# Designing a minibinder for a DC1 domain-containing protein

The target is a DC1 domain-containing protein from the malvids, a group of flowering plants; the sequence used may be a single domain of it.

Target sequence: MAPRTPKRRTVQHFTHIHPLTEFNSAGDFICDGCKTYGSGKTYRCEPCNYDLHDYCATCPLTLPTFIHPKHELSLVVRKQQSTRQNERACDICNESVEGLFYRCKLCEFDVHPLCAASSAREARASPCSSLGVSARSS

Starting minibinder, 91 residues: GKYRLKIQFEFDVDENGDYEFTVKSAFVSGEDFEDKEEFEQLALNAVFLLAEYLEDQGSSVEEIRKKVEEGKELFLEGKISDPEFIAKILQ

Predicted structure:
């Protein structure tokens, strides 16, 4: 009789007109926010086939980070009209940034939402793989 | 009662038609507004849709900036209720 499954969370995100419902993907998906792969938990609009990473659906509009302590990063959405790969790269992983990402316009520092989130966790243990060199210069 | 919505954002369009929508802050206050986070997202969605609509119409950067600022003022007055209402306004 009574279902044991808890109600799925639903979120509204400004990048999509419909509510997104918590869903566990069986395989890989592409986040329609930040345009990078994900797996596991997604927030999804089934009718629109629109998926966001858990973090992208809930990440804050501004983000202070240890990897860019001088300035807060702002959440940016970029709509690209070209079919070619863009020139912007994440300053953590060096892969392209598209759609939703964090940016410091003063320093032109760009970072994927998940790279920013992962760096916050890793800050307690070690620097991110490709970036630590610049921070050590005098 | 009444509530207040404050949004700070930037909107830029480059020569290729690529645009960047940056939301610096969004805040809603009101004593009886229990769905503030949802309302903030709906308001941001309306501003974002307006920016996309203006870009799709080929408006100049100056025209887009002006219309986004006008839309921001509507949202600052707290008159947005849901995405369906906002979509009808944009039609």
């Amino acid at each position: 009789m009574a279902p044991r499954t808890p109600k799925r969370r639903t979120v509204q995100h400004f990048t999509h007109i419909h509510p997104l419902t918590e869903f566990n993907s069986a395989g890989d998906f592409i986040c329609d926010g930040c345009k990078t792969y994900g797996s596991g938990k997604t927030y999804r609009c089934e009718p629109c086939n629109y998926d966001l990473h858990d973090y992208c659906a809930t990440c804050p509009l501004t983000l202070p980070t240890f990897i860019h302590p001088k300035h807060e990063l702002s959440l940016v959405v970029r709509k690209q009209q070209s079919t070619r790969q863009n020139e912007r790269a994440c300053d953590i992983c060096n892969e392209s940034v598209e759609g939703l990402f964090y940016r410091c316009k003063l320093c032109e520092f760009d970072v994927h939402p998940l790279c920013a989130a992962s760096s916050a966790r890793e800050a307690r243990a070690s620097p991110c793989s490709s970036l630590g060199v610049s921070a050590r210069s005098s | 009662g009444k509530y207040r919505l404050k949004i700070q954002f930037e909107f830029d369009v480059d020569e290729n038609g690529d645009y960047e929508f940056t939301v610096k802050s969004a805040f809603v206050s009101g004593e009886d507004f229990e769905d503030k986070e949802e309302f903030e997202q709906l308001a941001l969605n309306a501003v974002f849709l307006l920016a996309e609509y203006l870009e799709d119409q080929g408006s100049s950067v100056e025209e887009i900036r002006k219309k986004v600022e006008e839309g921001k003022e509507l949202f600052l007055e707290g008159k947005i209720s849901d995405p369906e209402f906002i979509a009808k306004i944009l039609q």

The target's site centres on the strand from Ser74 to Lys79, with Arg103 nearby. Loops contribute Gln12 to Pro19, Leu61, Gln80 to Ser82, and Lys105. The starting binder pairs its second strand with the target's strand and rests its first helix against the loop around Phe14.

All structures and binding effects here are computed predictions, not measurements. Every mutation is in the binder, and each mutant is made from and compared with the parent, the best design so far.

1. What happens when N16Y, in a loop, is paired with F21V, in the second strand? The mutant is expected to be a much weaker binder. In the parent, Phe21 lies against target Phe14 and shares backbone hydrogen bonding with target Val77, while Asn16 only grazes target Gln81. Valine may leave a hydrophobic gap, but the mutant cannot be placed reliably on the target, so the cause is uncertain.

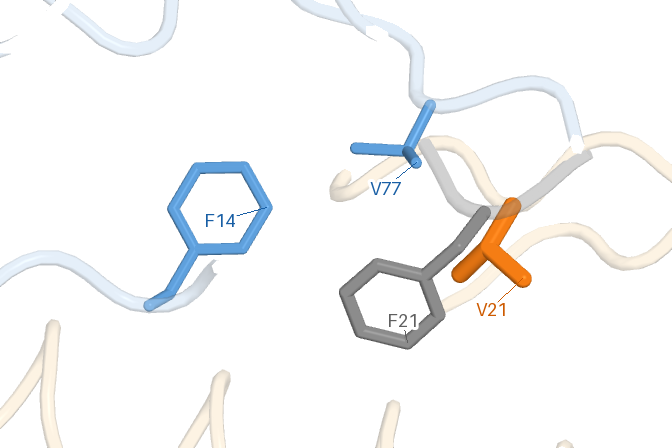
F21V beside target Phe14 and Val77, with the old side chain gray, the new one orange and target residues blue. The close-ups each come from a single predicted structure, whose polar contacts are dashed; some don't hold up in repeat predictions, and the text doesn't count them.

2. How do L49H and E55H, both in the first helix, affect the design? They give a better predicted binder, which becomes the parent. Leu49 only brushed target Ile17, and His49 has no lasting contact; position 55 stays at the fringe of target Gln81. Binder Tyr19 now leans on that glutamine, but these small shifts do not explain the gain.

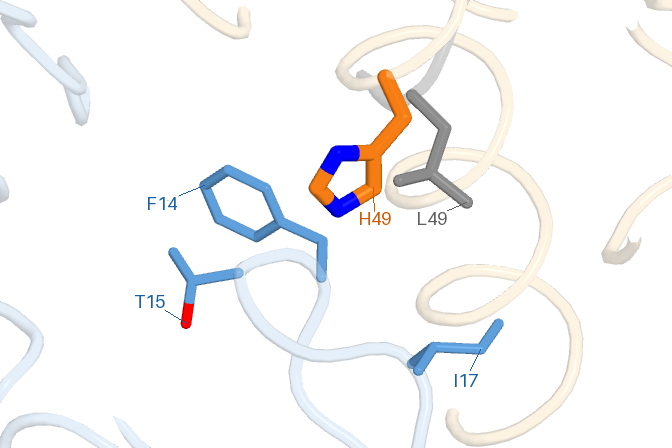
L49H with target Phe14, Thr15 and Ile17.

3. What comes of placing tyrosines in the same helix with Q41Y and F48Y? This is a poorer predicted binder. Gln41 lay against target Gln12, His13 and Phe14 and hydrogen-bonded to the Phe14 backbone, whereas Tyr41 hardly reaches Gln12. Tyr48 keeps target Val77 and trades Lys79 for Phe14 and Thr15. A bulky ring may fit badly at 41, though the mutations are not separated.

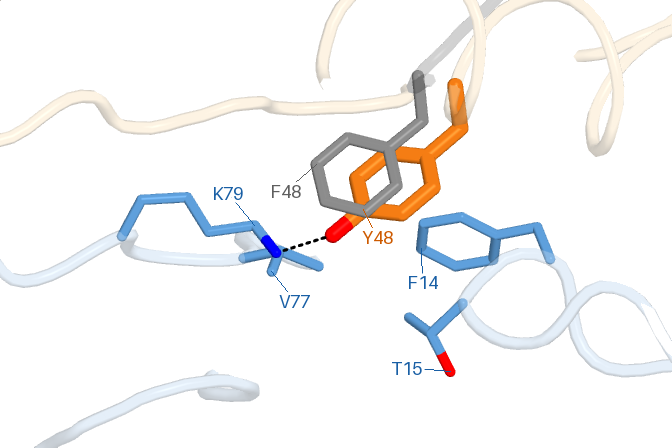
F48Y with target Phe14, Thr15, Val77 and Lys79.

4. What if D12T in the first strand and E52Q in the first helix each remove a negative charge? Predicted binding is about the same, and the parent stays. The salt bridges from Asp12 to target Lys105 and from Glu52 to target Lys79 disappear. They may be dispensable, or offset by new contacts from binder Asn45 and Phe48.

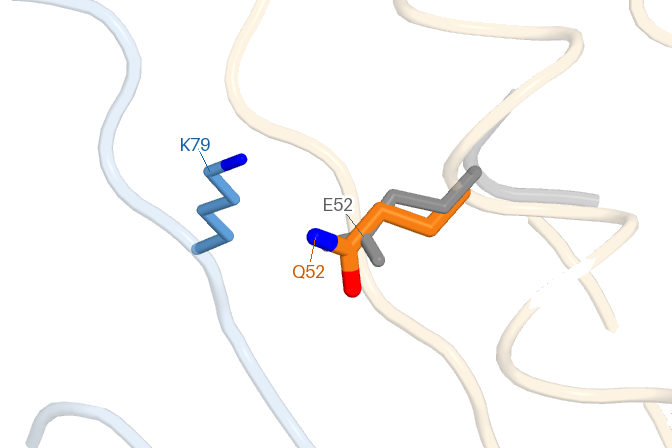
E52Q with target Lys79.

5. How does a mutant with E20Y, V23W and E52K fare? It is expected to be a far weaker binder. Tyr20 hydrogen-bonds to target Arg103 but lacks the glutamate's salt bridges to Arg78 and Arg88. Trp23 keeps target Phe14 and Leu61 while losing the backbone bond to Leu75, and Lys52 cannot pair with target Lys79. Binder Asp18 also loses its hydrogen bonds. Removing acids from a basic surface and crowding the strand could both contribute.

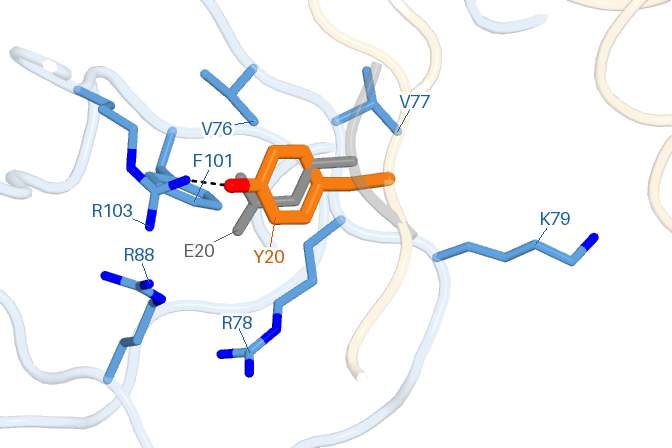
E20Y with target Val76, Arg78, Arg88 and Arg103.

6. What follows from A26G in the second strand and H55L in the first helix? A poorer predicted binder results. Ala26 only skimmed target Leu61, and position 55 remains marginal to target Gln81, so direct contacts explain little. Glycine may loosen the strand.

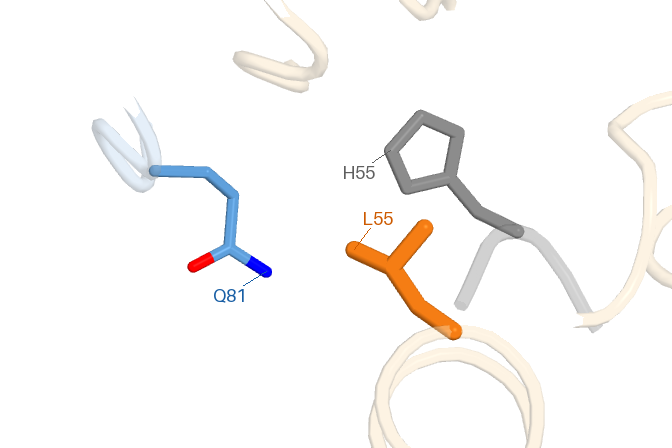
H55L with target Gln81.

7. What does V23P do together with F48Y? The pair is expected to make a stronger binder, and both mutations are carried forward. Proline has no backbone NH, and the bond to target Leu75 is lost, but its ring still nestles against Phe14 and Leu61. Tyr48 retains target Val77. Binder Thr22 gains a hydrogen bond to target Lys105, as does binder Asp56 to target Gln81. The interface may settle more favorably, and F48Y is evidently acceptable in this company.

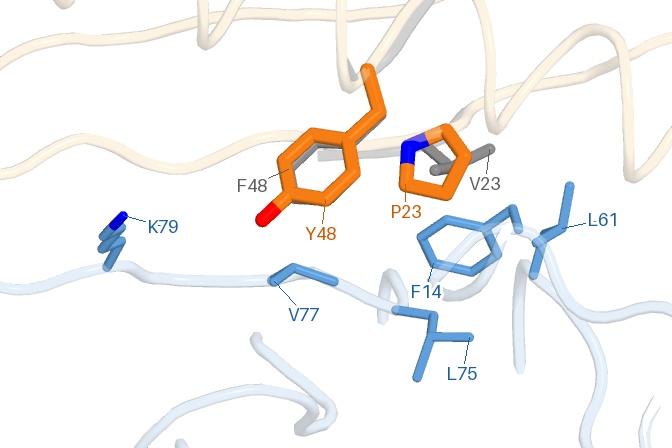
V23P and F48Y with target Phe14, Leu61, Leu75, Val77 and Lys79.

8. What is the effect of Q41N, N45A and H49Q along the first helix? This better predicted binder becomes the parent. Positions 41 and 45 give up their hydrogen bonds to the backbone of target Phe14. Asn41 still meets target Gln12, Ala45 sits against Phe14 and Ile17, and Gln49 grazes Ile17. Binder Leu42 now reaches target Ile17, and Leu90, in the third helix, reaches target His18. Shorter side chains may let the helix fit more snugly, though no single mutation can be credited.

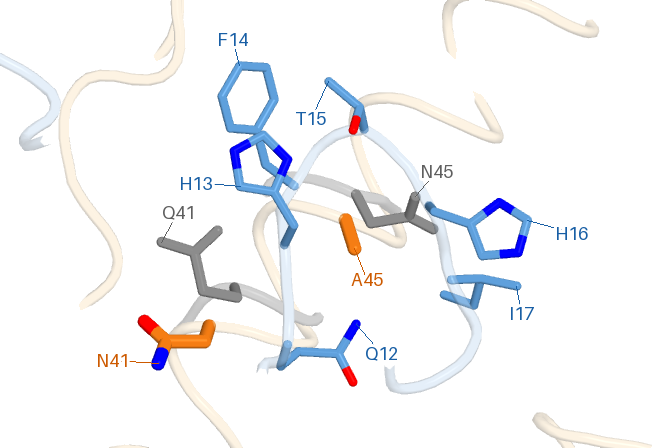
N45A and Q41N with target Gln12, His13, Phe14 and Ile17.

9. What happens with D14N and D18V in the strands, plus L42M in the first helix? The mutant is a much poorer predicted binder. Both aspartates formed salt bridges with target Arg78, and Asp18 also hydrogen-bonded to target Gln81 and Ser82. Neither replacement preserves those bonds, while Met42 keeps the leucine's partners. The lost polar network is the likeliest cause.

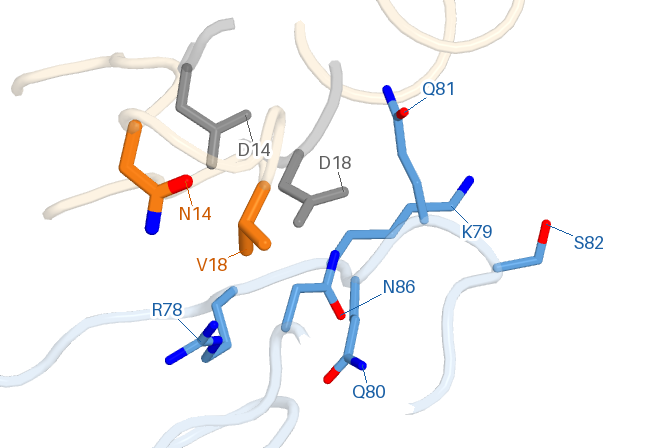
D18V and D14N with target Arg78, Gln80, Gln81 and Ser82.

10. How do F21W, A45M and D56Q perform together? They are expected to give a weaker binder. Trp21 keeps its backbone pairing, but its ring leaves target Phe14 and Val77 for Lys79. Met45 touches the same residues as alanine, and Gln56 loses the hydrogen bond to target Gln81. The larger side chains may disturb the hydrophobic fit.

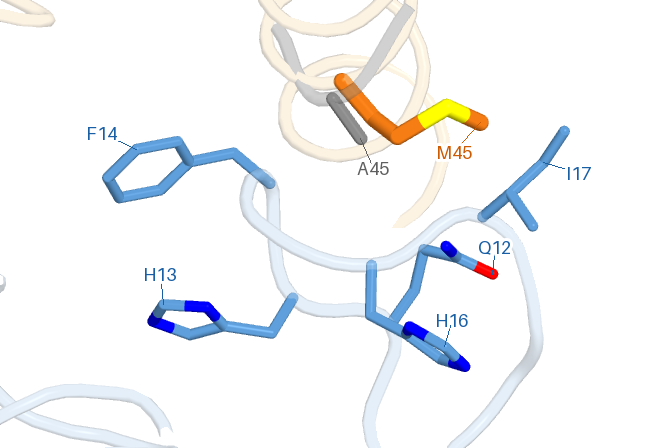
A45M with target Phe14 and Ile17.

11. What does enlarging helix residues with L44Y and A46V do? It yields a poorer predicted binder. Both positions go from glancing contact to real packing, Tyr44 on target Phe14 and Val46 on target Ile17. However, binder Asp18 loses a bond to target Ser82, and binder Leu90 leaves target His18. Local gains may come at the expense of fit elsewhere.

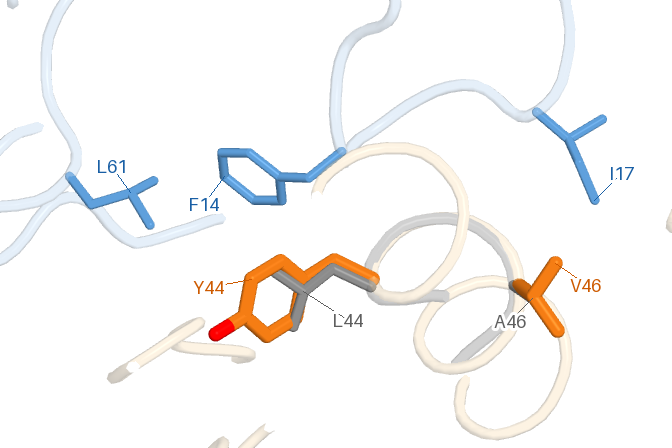
L44Y and A46V with target Phe14, Ile17 and Leu61.

12. What about P23E in the second strand with H55P in the first helix? A far weaker binder is expected. No dependable bound arrangement emerges, so explanations are tentative. Glutamate would bring charge to the greasy patch of target Phe14 and Leu61, and proline could break the helix.

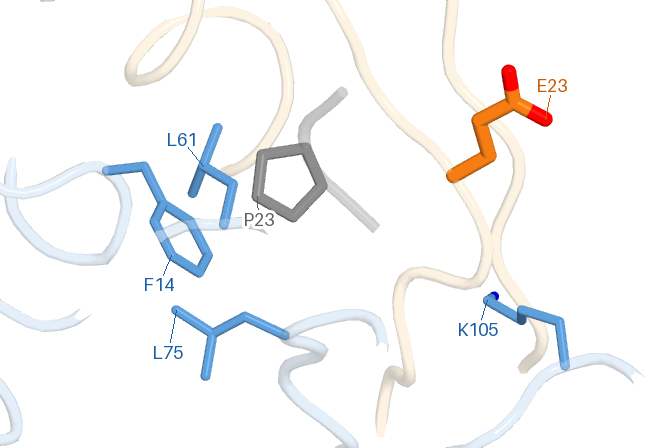
P23E, overlaid on the parent's pose, with target Phe14, Leu61, Leu75 and Lys105.

13. How does the helix respond to A46L and Q49M? Predicted binding is essentially unchanged, so neither mutation is kept. Both new side chains rest on target Ile17, which the old ones only brushed. Extra hydrophobic contact here appears to add little.

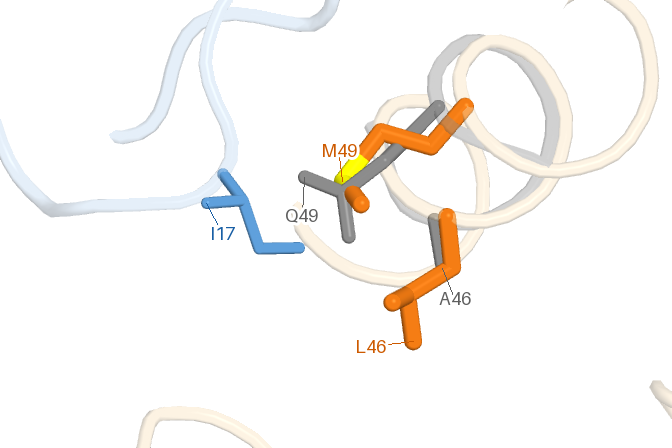
Q49M and A46L with target Ile17.

14. What results from Y19Q in the second strand and Q49F in the first helix? The mutant is expected to be a weaker binder. Gln19 preserves the backbone bond and packing with target Lys79, and Phe49 spreads over target Thr15, His16 and Ile17. Yet binder Ala45 loses target Ile17, and binder Leu90 loses target His18. The ring at 49 may displace them, though losing the tyrosine could also matter.

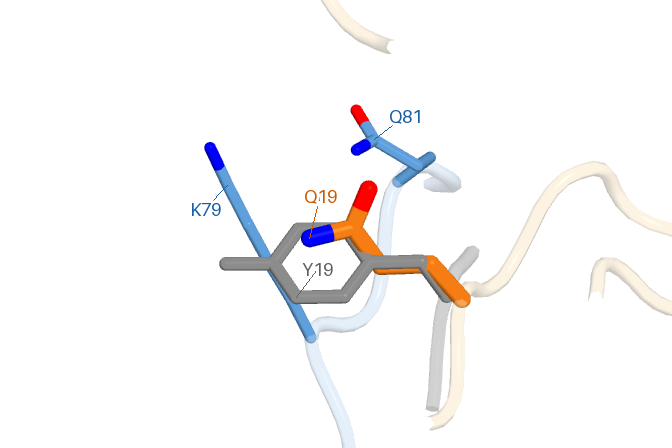
Y19Q with target Lys79 and Gln81.

15. What do E20K in the second strand and L90I in the third helix bring? They produce a much poorer predicted binder. Glu20 formed a salt bridge with target Arg103, where lysine now sets like charges together. Ile90 loses the leucine's hold on target Ile17, His18 and Pro19, and binder Asp14 parts from target Arg78. Repulsion and lost packing are both plausible causes.

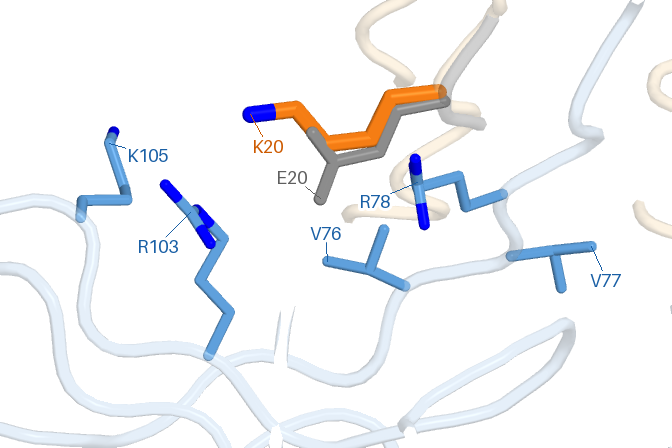
E20K with target Val76, Arg78 and Arg103.

16. What if lysines enter a loop and the first helix through N16K and E52K? Predicted binding stays about level, and the parent is retained. Lys16 lies against the similarly charged target Arg84, and Lys52 loses the salt bridge to target Lys79. These positions seem tolerant of charge, suggesting that E52K was not the main problem in mutant 5.

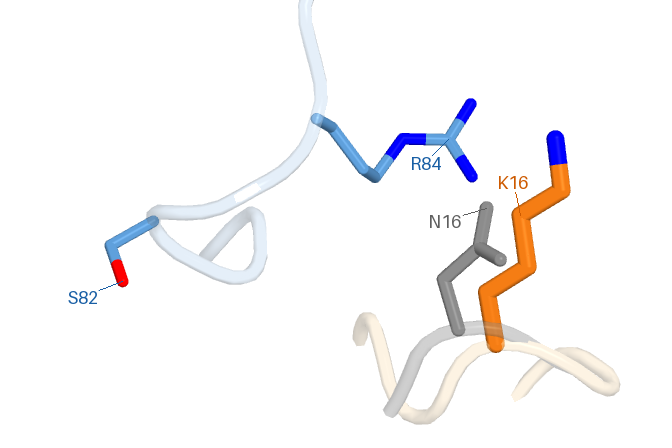
N16K with target Ser82 and Arg84.

17. How does D18N in the second strand fare with L42F in the first helix? The outcome is a poorer predicted binder. Asn18 keeps target Gln80 and Gln81 but loses the Arg78 salt bridge and the bonds to Ser82. Phe42 keeps target Gln12 and Ile17, although binder Leu90 slips off target His18. As with D18V, the charge at 18 probably matters, but the added bulk may contribute.

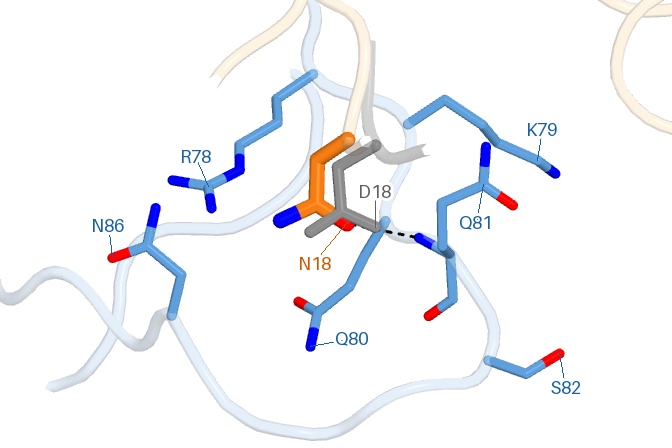
D18N with target Arg78, Gln80, Gln81 and Ser82.

Mutant 8 is the best design overall. It differs from the start by V23P, Q41N, N45A, F48Y, L49Q and E55H, and is expected to be a much stronger binder, with a confidently modelled interface.

Final sequence: GKYRLKIQFEFDVDENGDYEFTPKSAFVSGEDFEDKEEFENLALAAVYQLAEYLHDQGSSVEEIRKKVEEGKELFLEGKISDPEFIAKILQ

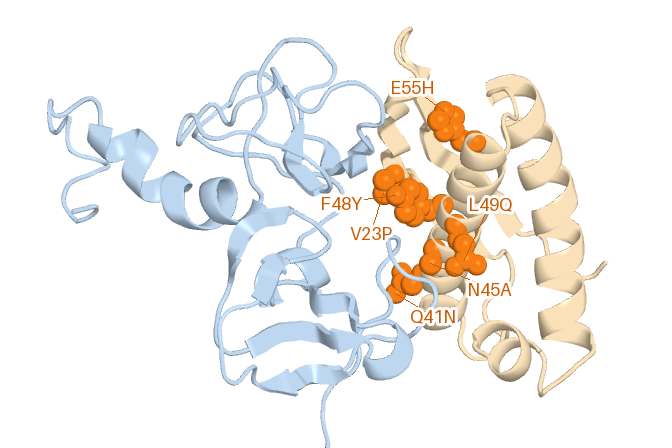
The final complex, with the target pale blue, the binder pale orange and side chains that differ from the start as orange spheres.

The predictions favor a binder strand that pairs with target Val77 and Lys79 and presents acids to the nearby arginines: Asp14 and Asp18 toward Arg78, and Glu20 toward Arg103. They also favor a close hydrophobic fit, with binder Phe21 and a compact Pro23 against target Phe14, small Ala45 and Leu42 against target Ile17, Tyr48 on target Val77, and Leu90 by target His18. Binder positions 12, 16 and 52 appear more forgiving.

Because mutations came in groups, the cautions are inferences. The predictions argue against removing the acids at binder positions 14, 18 and 20, resizing Phe21, putting bulk or charge at 23, adding aromatic rings at 41, 42, 44 or 49, and introducing glycine into the pairing strand or proline into the first helix.